The site on this bacterial DUF4911 domain-containing protein poses a mixed chemical problem. Acidic and basic side chains lie among aliphatic ones across helix, strand and loop, so an antibody Fv must accommodate charges of both signs alongside nonpolar surface and exposed backbone.

Target sequence: MPVPLPTIDDDALVWRRIRVPERDVGFVRGVLEASEGLACMFAEKGGDLMLVSPSSQEQRLDEVIDDLRVELGAIVTERGANGGRKREPSSDGHA

Starting Fv: VH: EVQLVESGGGLVQPGGSLRLSCAASGFTISRDLMSWVRQAPGKGLEWVASIYPKNSDTDYADSVKGRFTISADTSKNTAYLQMNSLRAEDTAVYYCARLEGDYFPIDLWGQGTLVTVSS VL: DIQMTQSPSSLSASVGDRVTITCRASQDINKWLAWYQQKPGKAPKLLIYSNSNLASGVPSRFSGSGSGTDFTLTISSLQPEDFATYYCQQYRTLKGTFGQGTKVEIK

In silico complex, binder last:
């Protein structure tokens, strides 16, 4: 896949911002590391986590997050999908 | 029969306080995100606050932060909204709401309870 | 905050008419949009979630479309029980915001 990331849905990303108890951040990291190809985790502060996944994995990601909700009390605070690392206006440089 | 029943509304002076209750039946609130949504007379809907009872994690709209406190008592299967320093703009019907899982919008609403803040 | 603007504020229609209501978000909300129906004196009722999925028990004459910032609720053939106020809501964020509502009245 060339750089920058494509903006087509097949190569696009989805993300979920979740909040978990701070003591459980290591557990969440372990779950994602054991979940081959599911998501990258970025921790901002305490239990405020950003999970980023290929759009093809969205359903699998949401299933894991629901398990974390039930087990840890994880809360999804923000969600999204995009065509990669877009910050510019609607340029068609992706085509 | 899955339902939510609000109570505790009434007439109160500006600066006053009220506590609303939301009794759940037919399901256990401990695993659902519970919210309060209000509707001023003749106006639209406004999210007010949410709680996840499993770990007492809460969020508030900016318009009520610092004045309102959402809480839950899982042993009574009831959520609460403590409203302090009430203002005229807080006059509304207050609905209790359940969000099924973190990915769905509100799937269950109570009947609402009216709060009137007036001199 | 993400602002939701509905159009029109009200409309008059006859039974059997096709009705369209629009909702515009101030920011991209992808597919995370819901529609609710509210009758006078009653709580809102979920009609559509994730932009285009019908909630359980909702008749197929209701449909949702759009993405990103522009969304439409369509009632393909208005029935007497459909006279109500309709609200959109974004739930891309936990602090979900609602449109101001669209009242559908009998002509």

All structures and effects on binding reported here come from computation, not experiment. The prefixes H: and L: mark the antibody's heavy and light chains, target residues have no prefix, and numbering is sequential along each chain. Each variant is built from and compared with the template, the best design up to that point.

Predicted binding to the target improves after H:Asp102Ile. In CDR-H3, the aspartate hydrogen-bonds to the backbone of Val76. Isoleucine gives up that bond but lies against Asp62, Ile65 and Val76, keeping the backbone hydrogen bond to Arg79. The likely benefit is that a nonpolar group covers Ile65 and Val76 while a negative charge leaves the vicinity of Asp62. H:Asp32 also gains a salt bridge with Arg69, and this variant becomes the template.

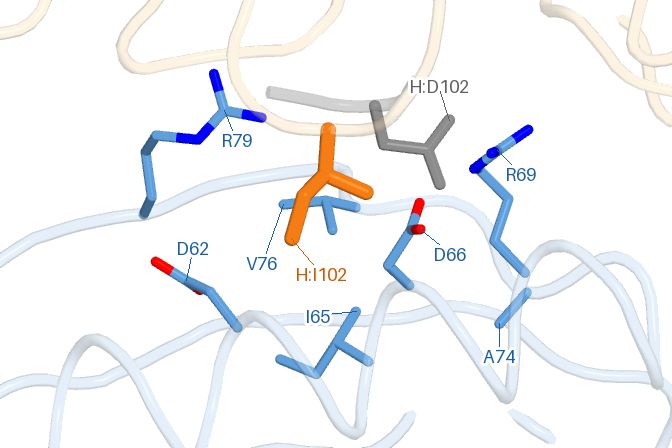
H:Asp102Ile near Asp62, Ile65, Val76 and Arg79, with the old side chain in gray, the new one in orange and target residues in blue. Only one of the repeated predictions is pictured each time, with dashes for its possible hydrogen bonds; some don't hold up in repeat predictions, and the text doesn't count them.

Per the model, H:Gly101Asp lowers affinity for the target. This CDR-H3 glycine only grazes Asp66 and Arg69. Aspartate places a negative charge close to Asp66 and the pose shifts, suggesting repulsion that a new backbone hydrogen bond from H:Glu100 to Arg69 does not offset.

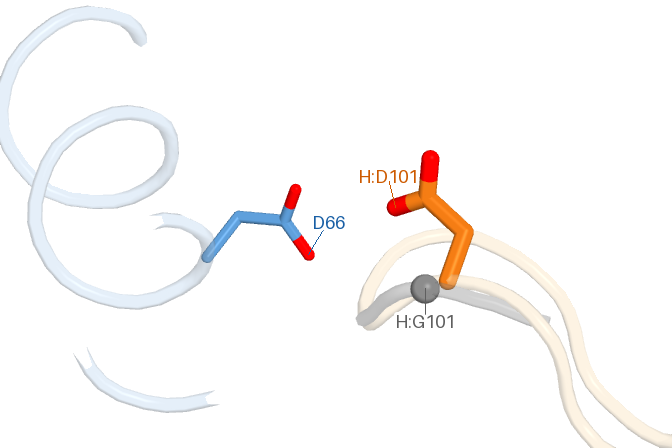
H:Gly101Asp beside Asp66, with the old binder laid onto the new pose.

Following H:Lys54Tyr + H:Ile102Met, computed binding is essentially unaltered. In CDR-H2, tyrosine keeps the lysine's contacts with Leu72 and Gly73 and adds a hydrogen bond to the Glu71 backbone. Methionine still reaches Asp62 and Ile65 but loses Val76. The mutations may offset each other or may each matter little, and neither is carried forward.

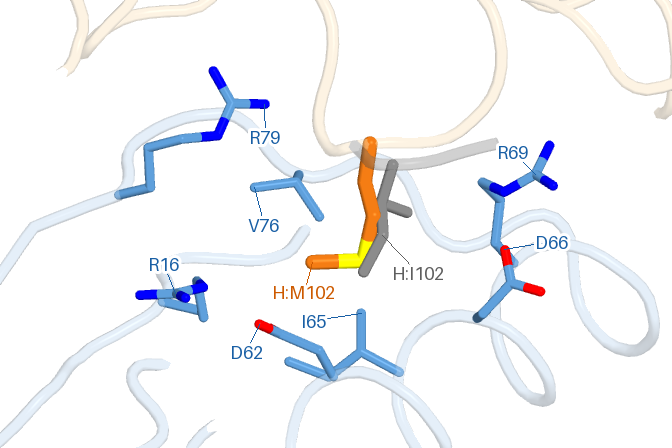
H:Ile102Met among Asp62, Ile65, Val76 and Arg79.

Modelled affinity after H:Asp59Asn + L:Lys31Thr is sharply reduced. In CDR-H2, the salt bridge from H:Asp59 to Arg19 becomes a hydrogen bond from a neutral amide. In CDR-L1, threonine makes no lasting contact where lysine paired with Glu58. Lost charge complementarity is a plausible cause, although the cost cannot be divided between the two sites.

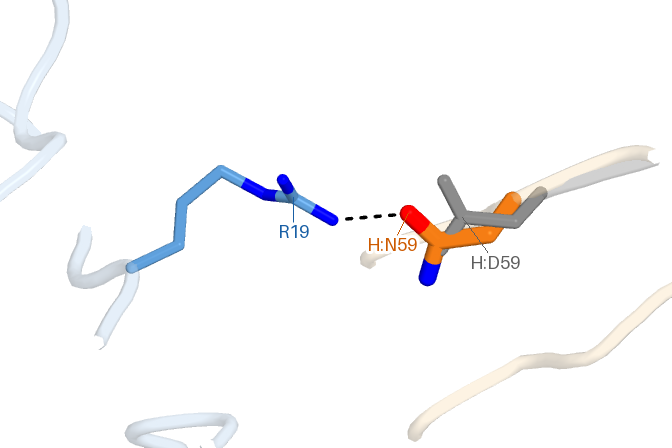
H:Asp59Asn beside Arg19.

The L:Tyr91Leu + L:Leu94Arg variant is predicted to bind the target worse. Both positions lie in CDR-L3. Leucine at L:91 loses the backbone hydrogen bond to Arg79. Arginine at L:94 preserves the contacts with Ile75 and Thr77 but brings a positive charge near Arg19, whose salt bridge with H:Asp59 disappears. The extra charge may disturb that pairing.

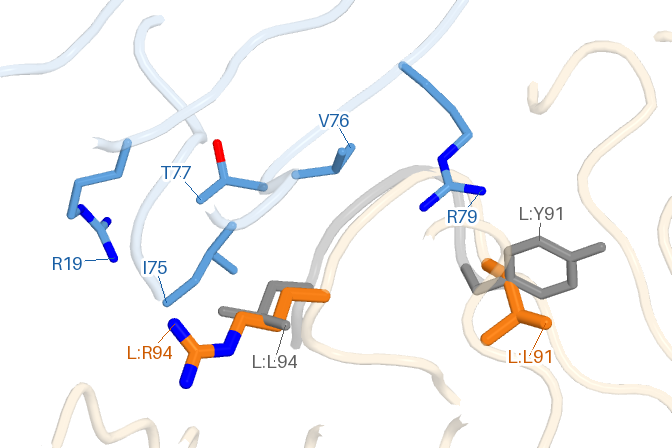
L:Tyr91Leu + L:Leu94Arg with Arg19, Ile75, Thr77 and Arg79.

H:Asp57Gln + H:Ile102Arg amounts to a major downgrade in predicted binding. Glutamine in CDR-H2 still touches Arg19 and Ile75 but cannot form the aspartate's salt bridge. Arginine at H:102 rests against Asp66, giving up Asp62, Ile65, Val76 and the backbone bond to Arg79. Despite the acidic residues nearby, it forms no salt bridge to compensate for these losses.

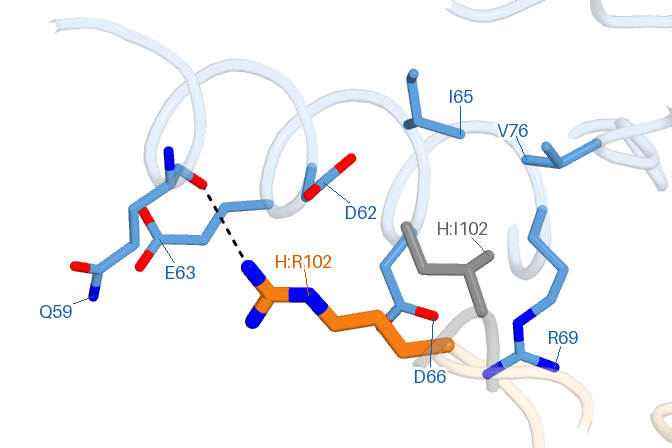
H:Ile102Arg near Asp62, Ile65, Asp66 and Val76.

Predicted binding after H:Asn55Phe + H:Gly101Ser is much weaker. The CDR-H2 asparagine hydrogen-bonds to the backbone of Gly73. Phenylalanine touches Val20, Pro21 and Gly73 but has no polar group to supply that bond, while serine at H:101 merely brushes Arg69. The H:Asp59 salt bridge with Arg19 also disappears. The added nonpolar contact appears to be poor compensation, though either mutation could be responsible.

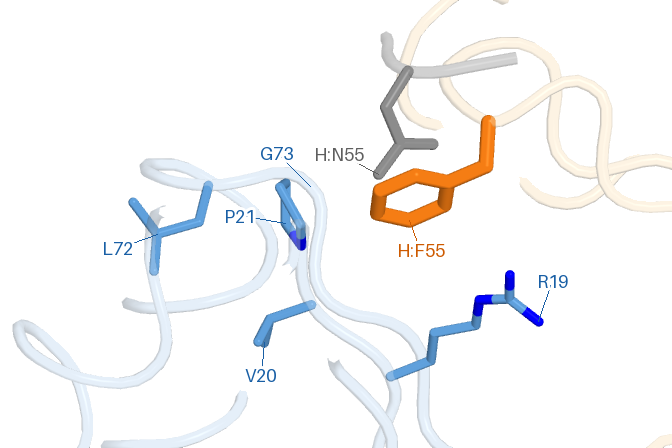
H:Asn55Phe near Val20, Pro21 and Gly73.

According to the model, H:Asn55Asp + L:Leu94Phe greatly lowers affinity. The complex cannot be placed reliably, so the new contacts are unknown. On chemical grounds, aspartate lacks the amide that can donate a hydrogen bond to Gly73, and phenylalanine may fit poorly where leucine meets Ile75 and Thr77.

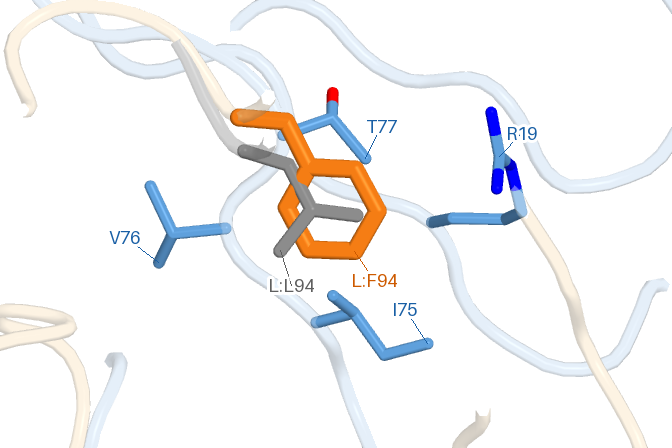
L:Leu94Phe with Arg19, Ile75 and Thr77, in an uncertain pose.

Following L:Trp32Leu, computed binding falls steeply. The CDR-L1 tryptophan lies against Arg79, and leucine still touches that residue. However, the pose shifts, and the L:Lys31 salt bridge with Glu58 and the L:Leu94 contact with Ile75 are among the losses. A broad aromatic ring is a good partner for an arginine side chain and probably helps seat the light chain in a way leucine cannot.

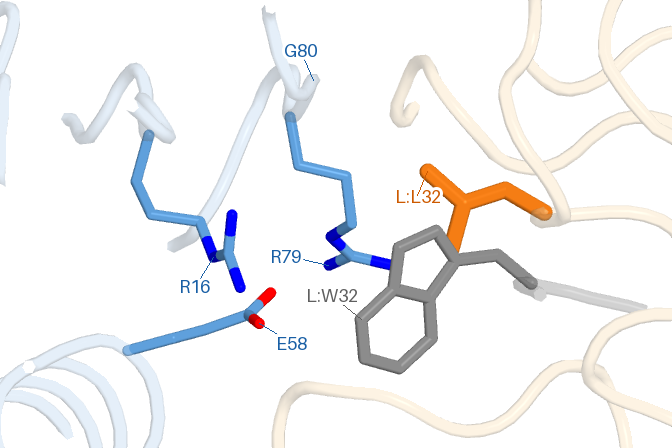
L:Trp32Leu near Arg16, Glu58 and Arg79.

Expected affinity after H:Tyr103Thr + L:Arg92Lys is improved. In CDR-H3, threonine retains little of the tyrosine's contact with Asp62. In CDR-L3, lysine keeps the backbone-to-backbone hydrogen bond with Arg79 and adds contacts with Trp15 and Glu78. H:Lys54 now reaches Val70 and H:Ile102 reaches Arg69, so the interface may settle more closely. Neither mutation can be credited alone, and both enter the template.

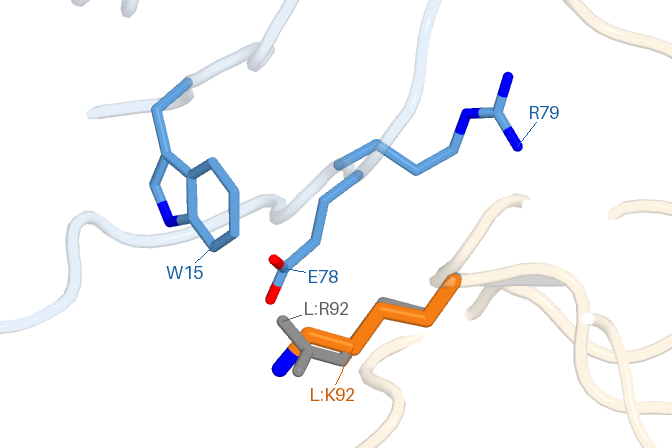
L:Arg92Lys with Trp15, Glu78 and Arg79.

The H:Asn55Tyr variant is modelled to bind far worse. Tyrosine contacts Pro21, Leu72 and Gly73 but loses the hydrogen bond to the Gly73 backbone. Its neighbors also withdraw, H:Tyr52 from contact with Arg69 and H:Lys54 from Val70 and Glu71. This single mutation suggests that a compact hydrogen-bond donor suits the target loop better than a large ring.

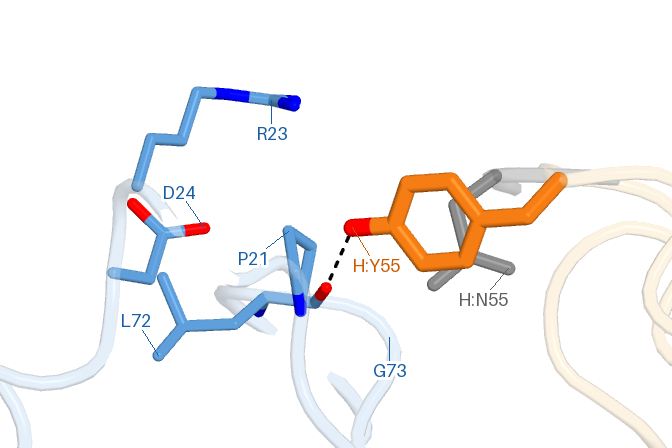
H:Asn55Tyr near Pro21, Leu72 and Gly73.

H:Asn55Asp + L:Thr93Leu counts as a large downgrade in computed binding. Leucine in CDR-L3 touches Glu78 much as threonine does. Aspartate, although about the size of asparagine, loses the Gly73 hydrogen bond and only skims the loop, and the H:Asp59 salt bridge with Arg19 is lost too. This fits a need for a donor at H:55, without excluding a cost from the leucine.

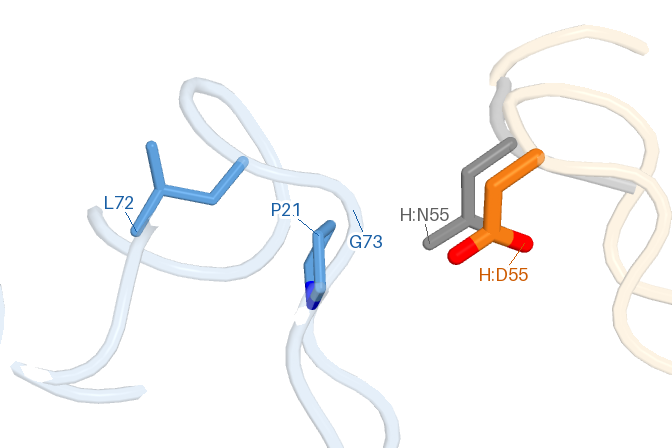
H:Asn55Asp beside Pro21, Leu72 and Gly73.

Predicted binding after H:Tyr52Trp + H:Ile102Ala is greatly reduced. In CDR-H2, tryptophan abandons the tyrosine's contacts with Arg69, spreads toward Arg19, Val20 and Pro21, and hydrogen-bonds to the Gly73 backbone, while H:Asn55 loses its own bond there. Alanine at H:102 retains Asp62 and Ile65 but no longer reaches Val76 or Arg69. Crowding at one site and underfilling at the other may both contribute.

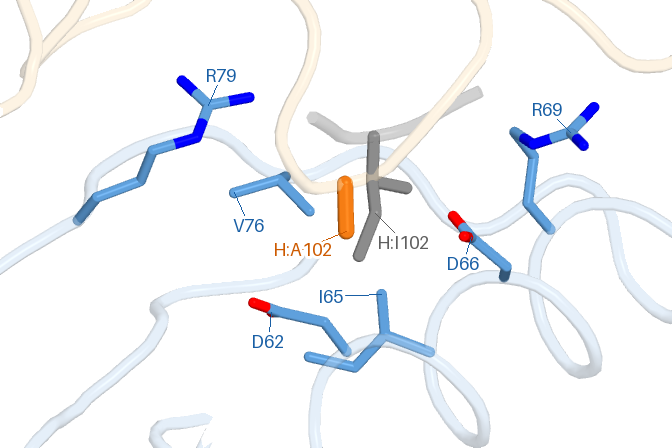
H:Ile102Ala among Asp62, Ile65, Arg69 and Val76.

Per the model, H:Asp32Tyr + H:Tyr52Ala boosts affinity for the target. Tyrosine in CDR-H1 forfeits the aspartate's salt bridge and scarcely meets Arg69. Alanine at H:52 loses the hydrogen bond to the Arg69 backbone but still touches Gly73 and Ile75. New contacts form between H:Arg31 and Val70, H:Leu33 and Ile75, and H:Lys54 and Gly73. Removing the ring at H:52 may let these loops approach more closely, though its effect is not isolated. This pair joins the template.

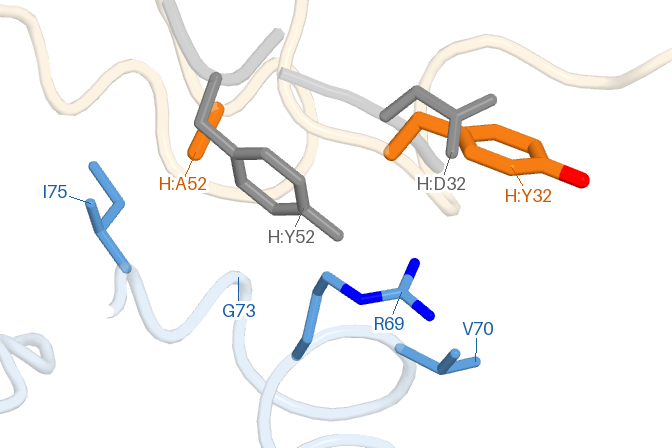
H:Asp32Tyr + H:Tyr52Ala with Arg69, Val70, Gly73 and Ile75.

Following H:Lys54Leu + H:Phe104Gly, modelled binding is reduced. Leucine touches Glu71, Leu72 and Gly73 just as lysine does. The CDR-H3 phenylalanine has no persistent target contact, and glycine makes only a glancing one with Arg79. These direct contacts do not explain the result. Lost support for CDR-H3 or the removal of a positive charge near Glu71 might.

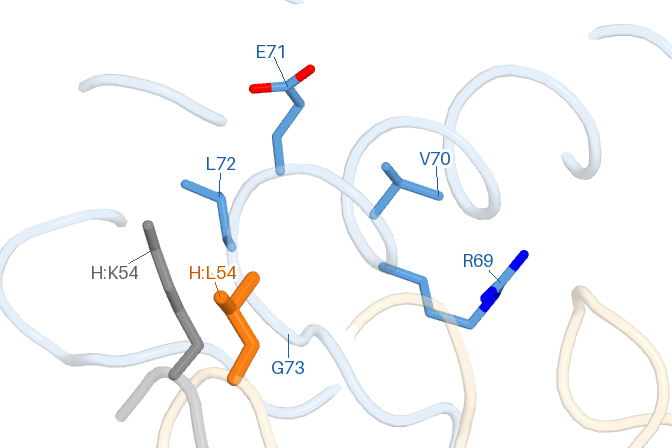
H:Lys54Leu near Glu71, Leu72 and Gly73.

Computed affinity after H:Asp57Glu + L:Leu94Gln is much lower. Glutamate keeps the negative charge but forms no salt bridge with Arg19, and H:Asp59 loses its bridge as well. Glutamine preserves the backbone bond with Thr77 but loses Ile75. The Arg19 pairing may therefore depend on side-chain length as well as charge, or on the leucine nearby.

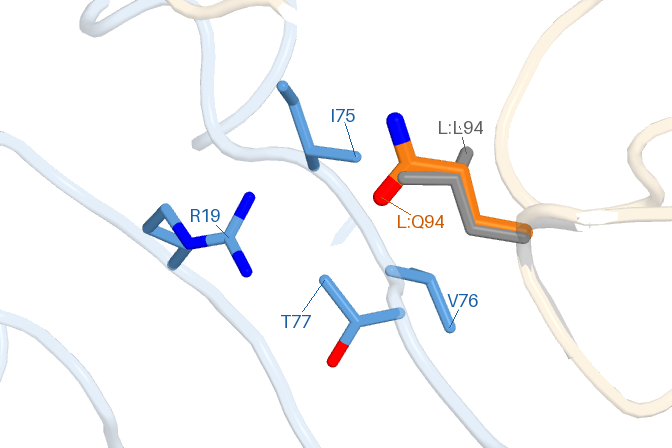
L:Leu94Gln with Arg19, Ile75 and Thr77.

The L:Leu94Pro variant is expected to bind far worse. Proline still touches Thr77 but loses the backbone-to-backbone hydrogen bond, consistent with its lack of an amide hydrogen. The Ile75 contact also disappears, as does the contact of L:Thr93 with Glu78. Leucine thus appears to hold this strand through both its backbone and its side chain.

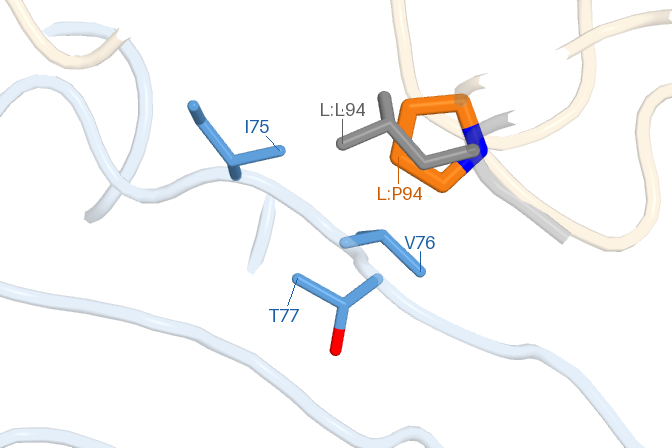
L:Leu94Pro beside Ile75, Val76 and Thr77.

H:Ile102Met + L:Tyr91Arg is a downgrade in predicted binding. Methionine keeps Asp62, Ile65 and Val76 but loses the isoleucine's contact with Arg16 and backbone hydrogen bond to Asp66. Arginine at L:91 retains the backbone bond to Arg79, while L:Trp32 loses contact with Arg16. Because methionine is tolerated in the earlier pairing, the added positive charge in this basic region is a reasonable suspect, though unproven.

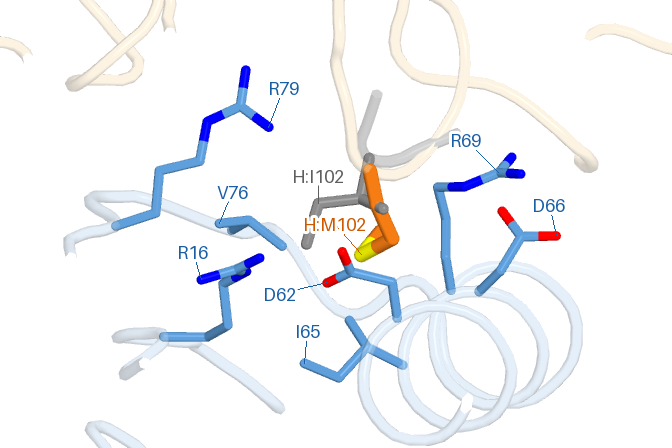
H:Ile102Met with Arg16, Asp62, Ile65, Asp66 and Val76.

The best design overall combines H:Asp32Tyr + H:Tyr52Ala + H:Asp102Ile + H:Tyr103Thr + L:Arg92Lys. It is predicted to bind far better than the starting Fv, and its interface is modelled with confidence.

Final Fv: VH: EVQLVESGGGLVQPGGSLRLSCAASGFTISRYLMSWVRQAPGKGLEWVASIAPKNSDTDYADSVKGRFTISADTSKNTAYLQMNSLRAEDTAVYYCARLEGITFPIDLWGQGTLVTVSS VL: DIQMTQSPSSLSASVGDRVTITCRASQDINKWLAWYQQKPGKAPKLLIYSNSNLASGVPSRFSGSGSGTDFTLTISSLQPEDFATYYCQQYKTLKGTFGQGTKVEIK

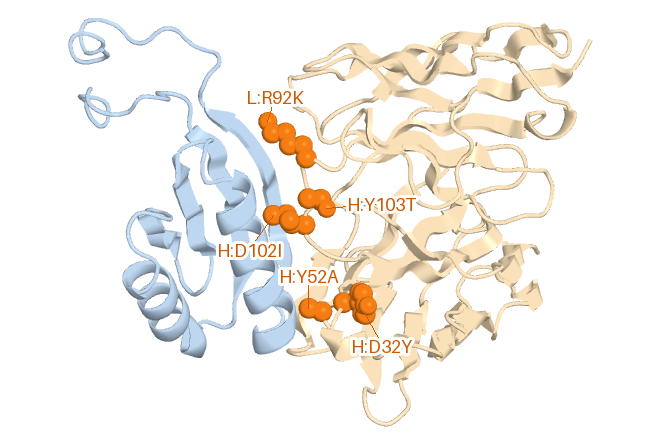
The final complex, with the target in pale blue, the binder in pale orange and side chains that differ from the start as orange spheres.

For this target, the predictions favor a medium-sized nonpolar side chain at H:102, with isoleucine the best supported, to cover Ile65 and Val76. They favor asparagine at H:55 for the Gly73 backbone, tryptophan at L:32 against Arg16 and Arg79, and leucine at L:94 along Ile75 and Thr77. CDR-L3 also holds the target strand through backbone hydrogen bonds from L:91, L:92 and L:94.

On evidence from paired mutations, the predictions also favor keeping aspartates at H:57 and H:59 for Arg19 and lysine at L:31 for Glu58. Alanine at H:52 is favored together with tyrosine at H:32, and threonine at H:103 together with lysine at L:92. The salt bridge to Arg69 appears dispensable in that setting.

The changes to avoid are a negative charge at H:101 beside Asp66, an aromatic or acidic residue at H:55, leucine in place of the ring at L:32, and proline at L:94. Less certainly, the predictions also disfavor arginine at H:102, L:91 or L:94 and added bulk at H:52.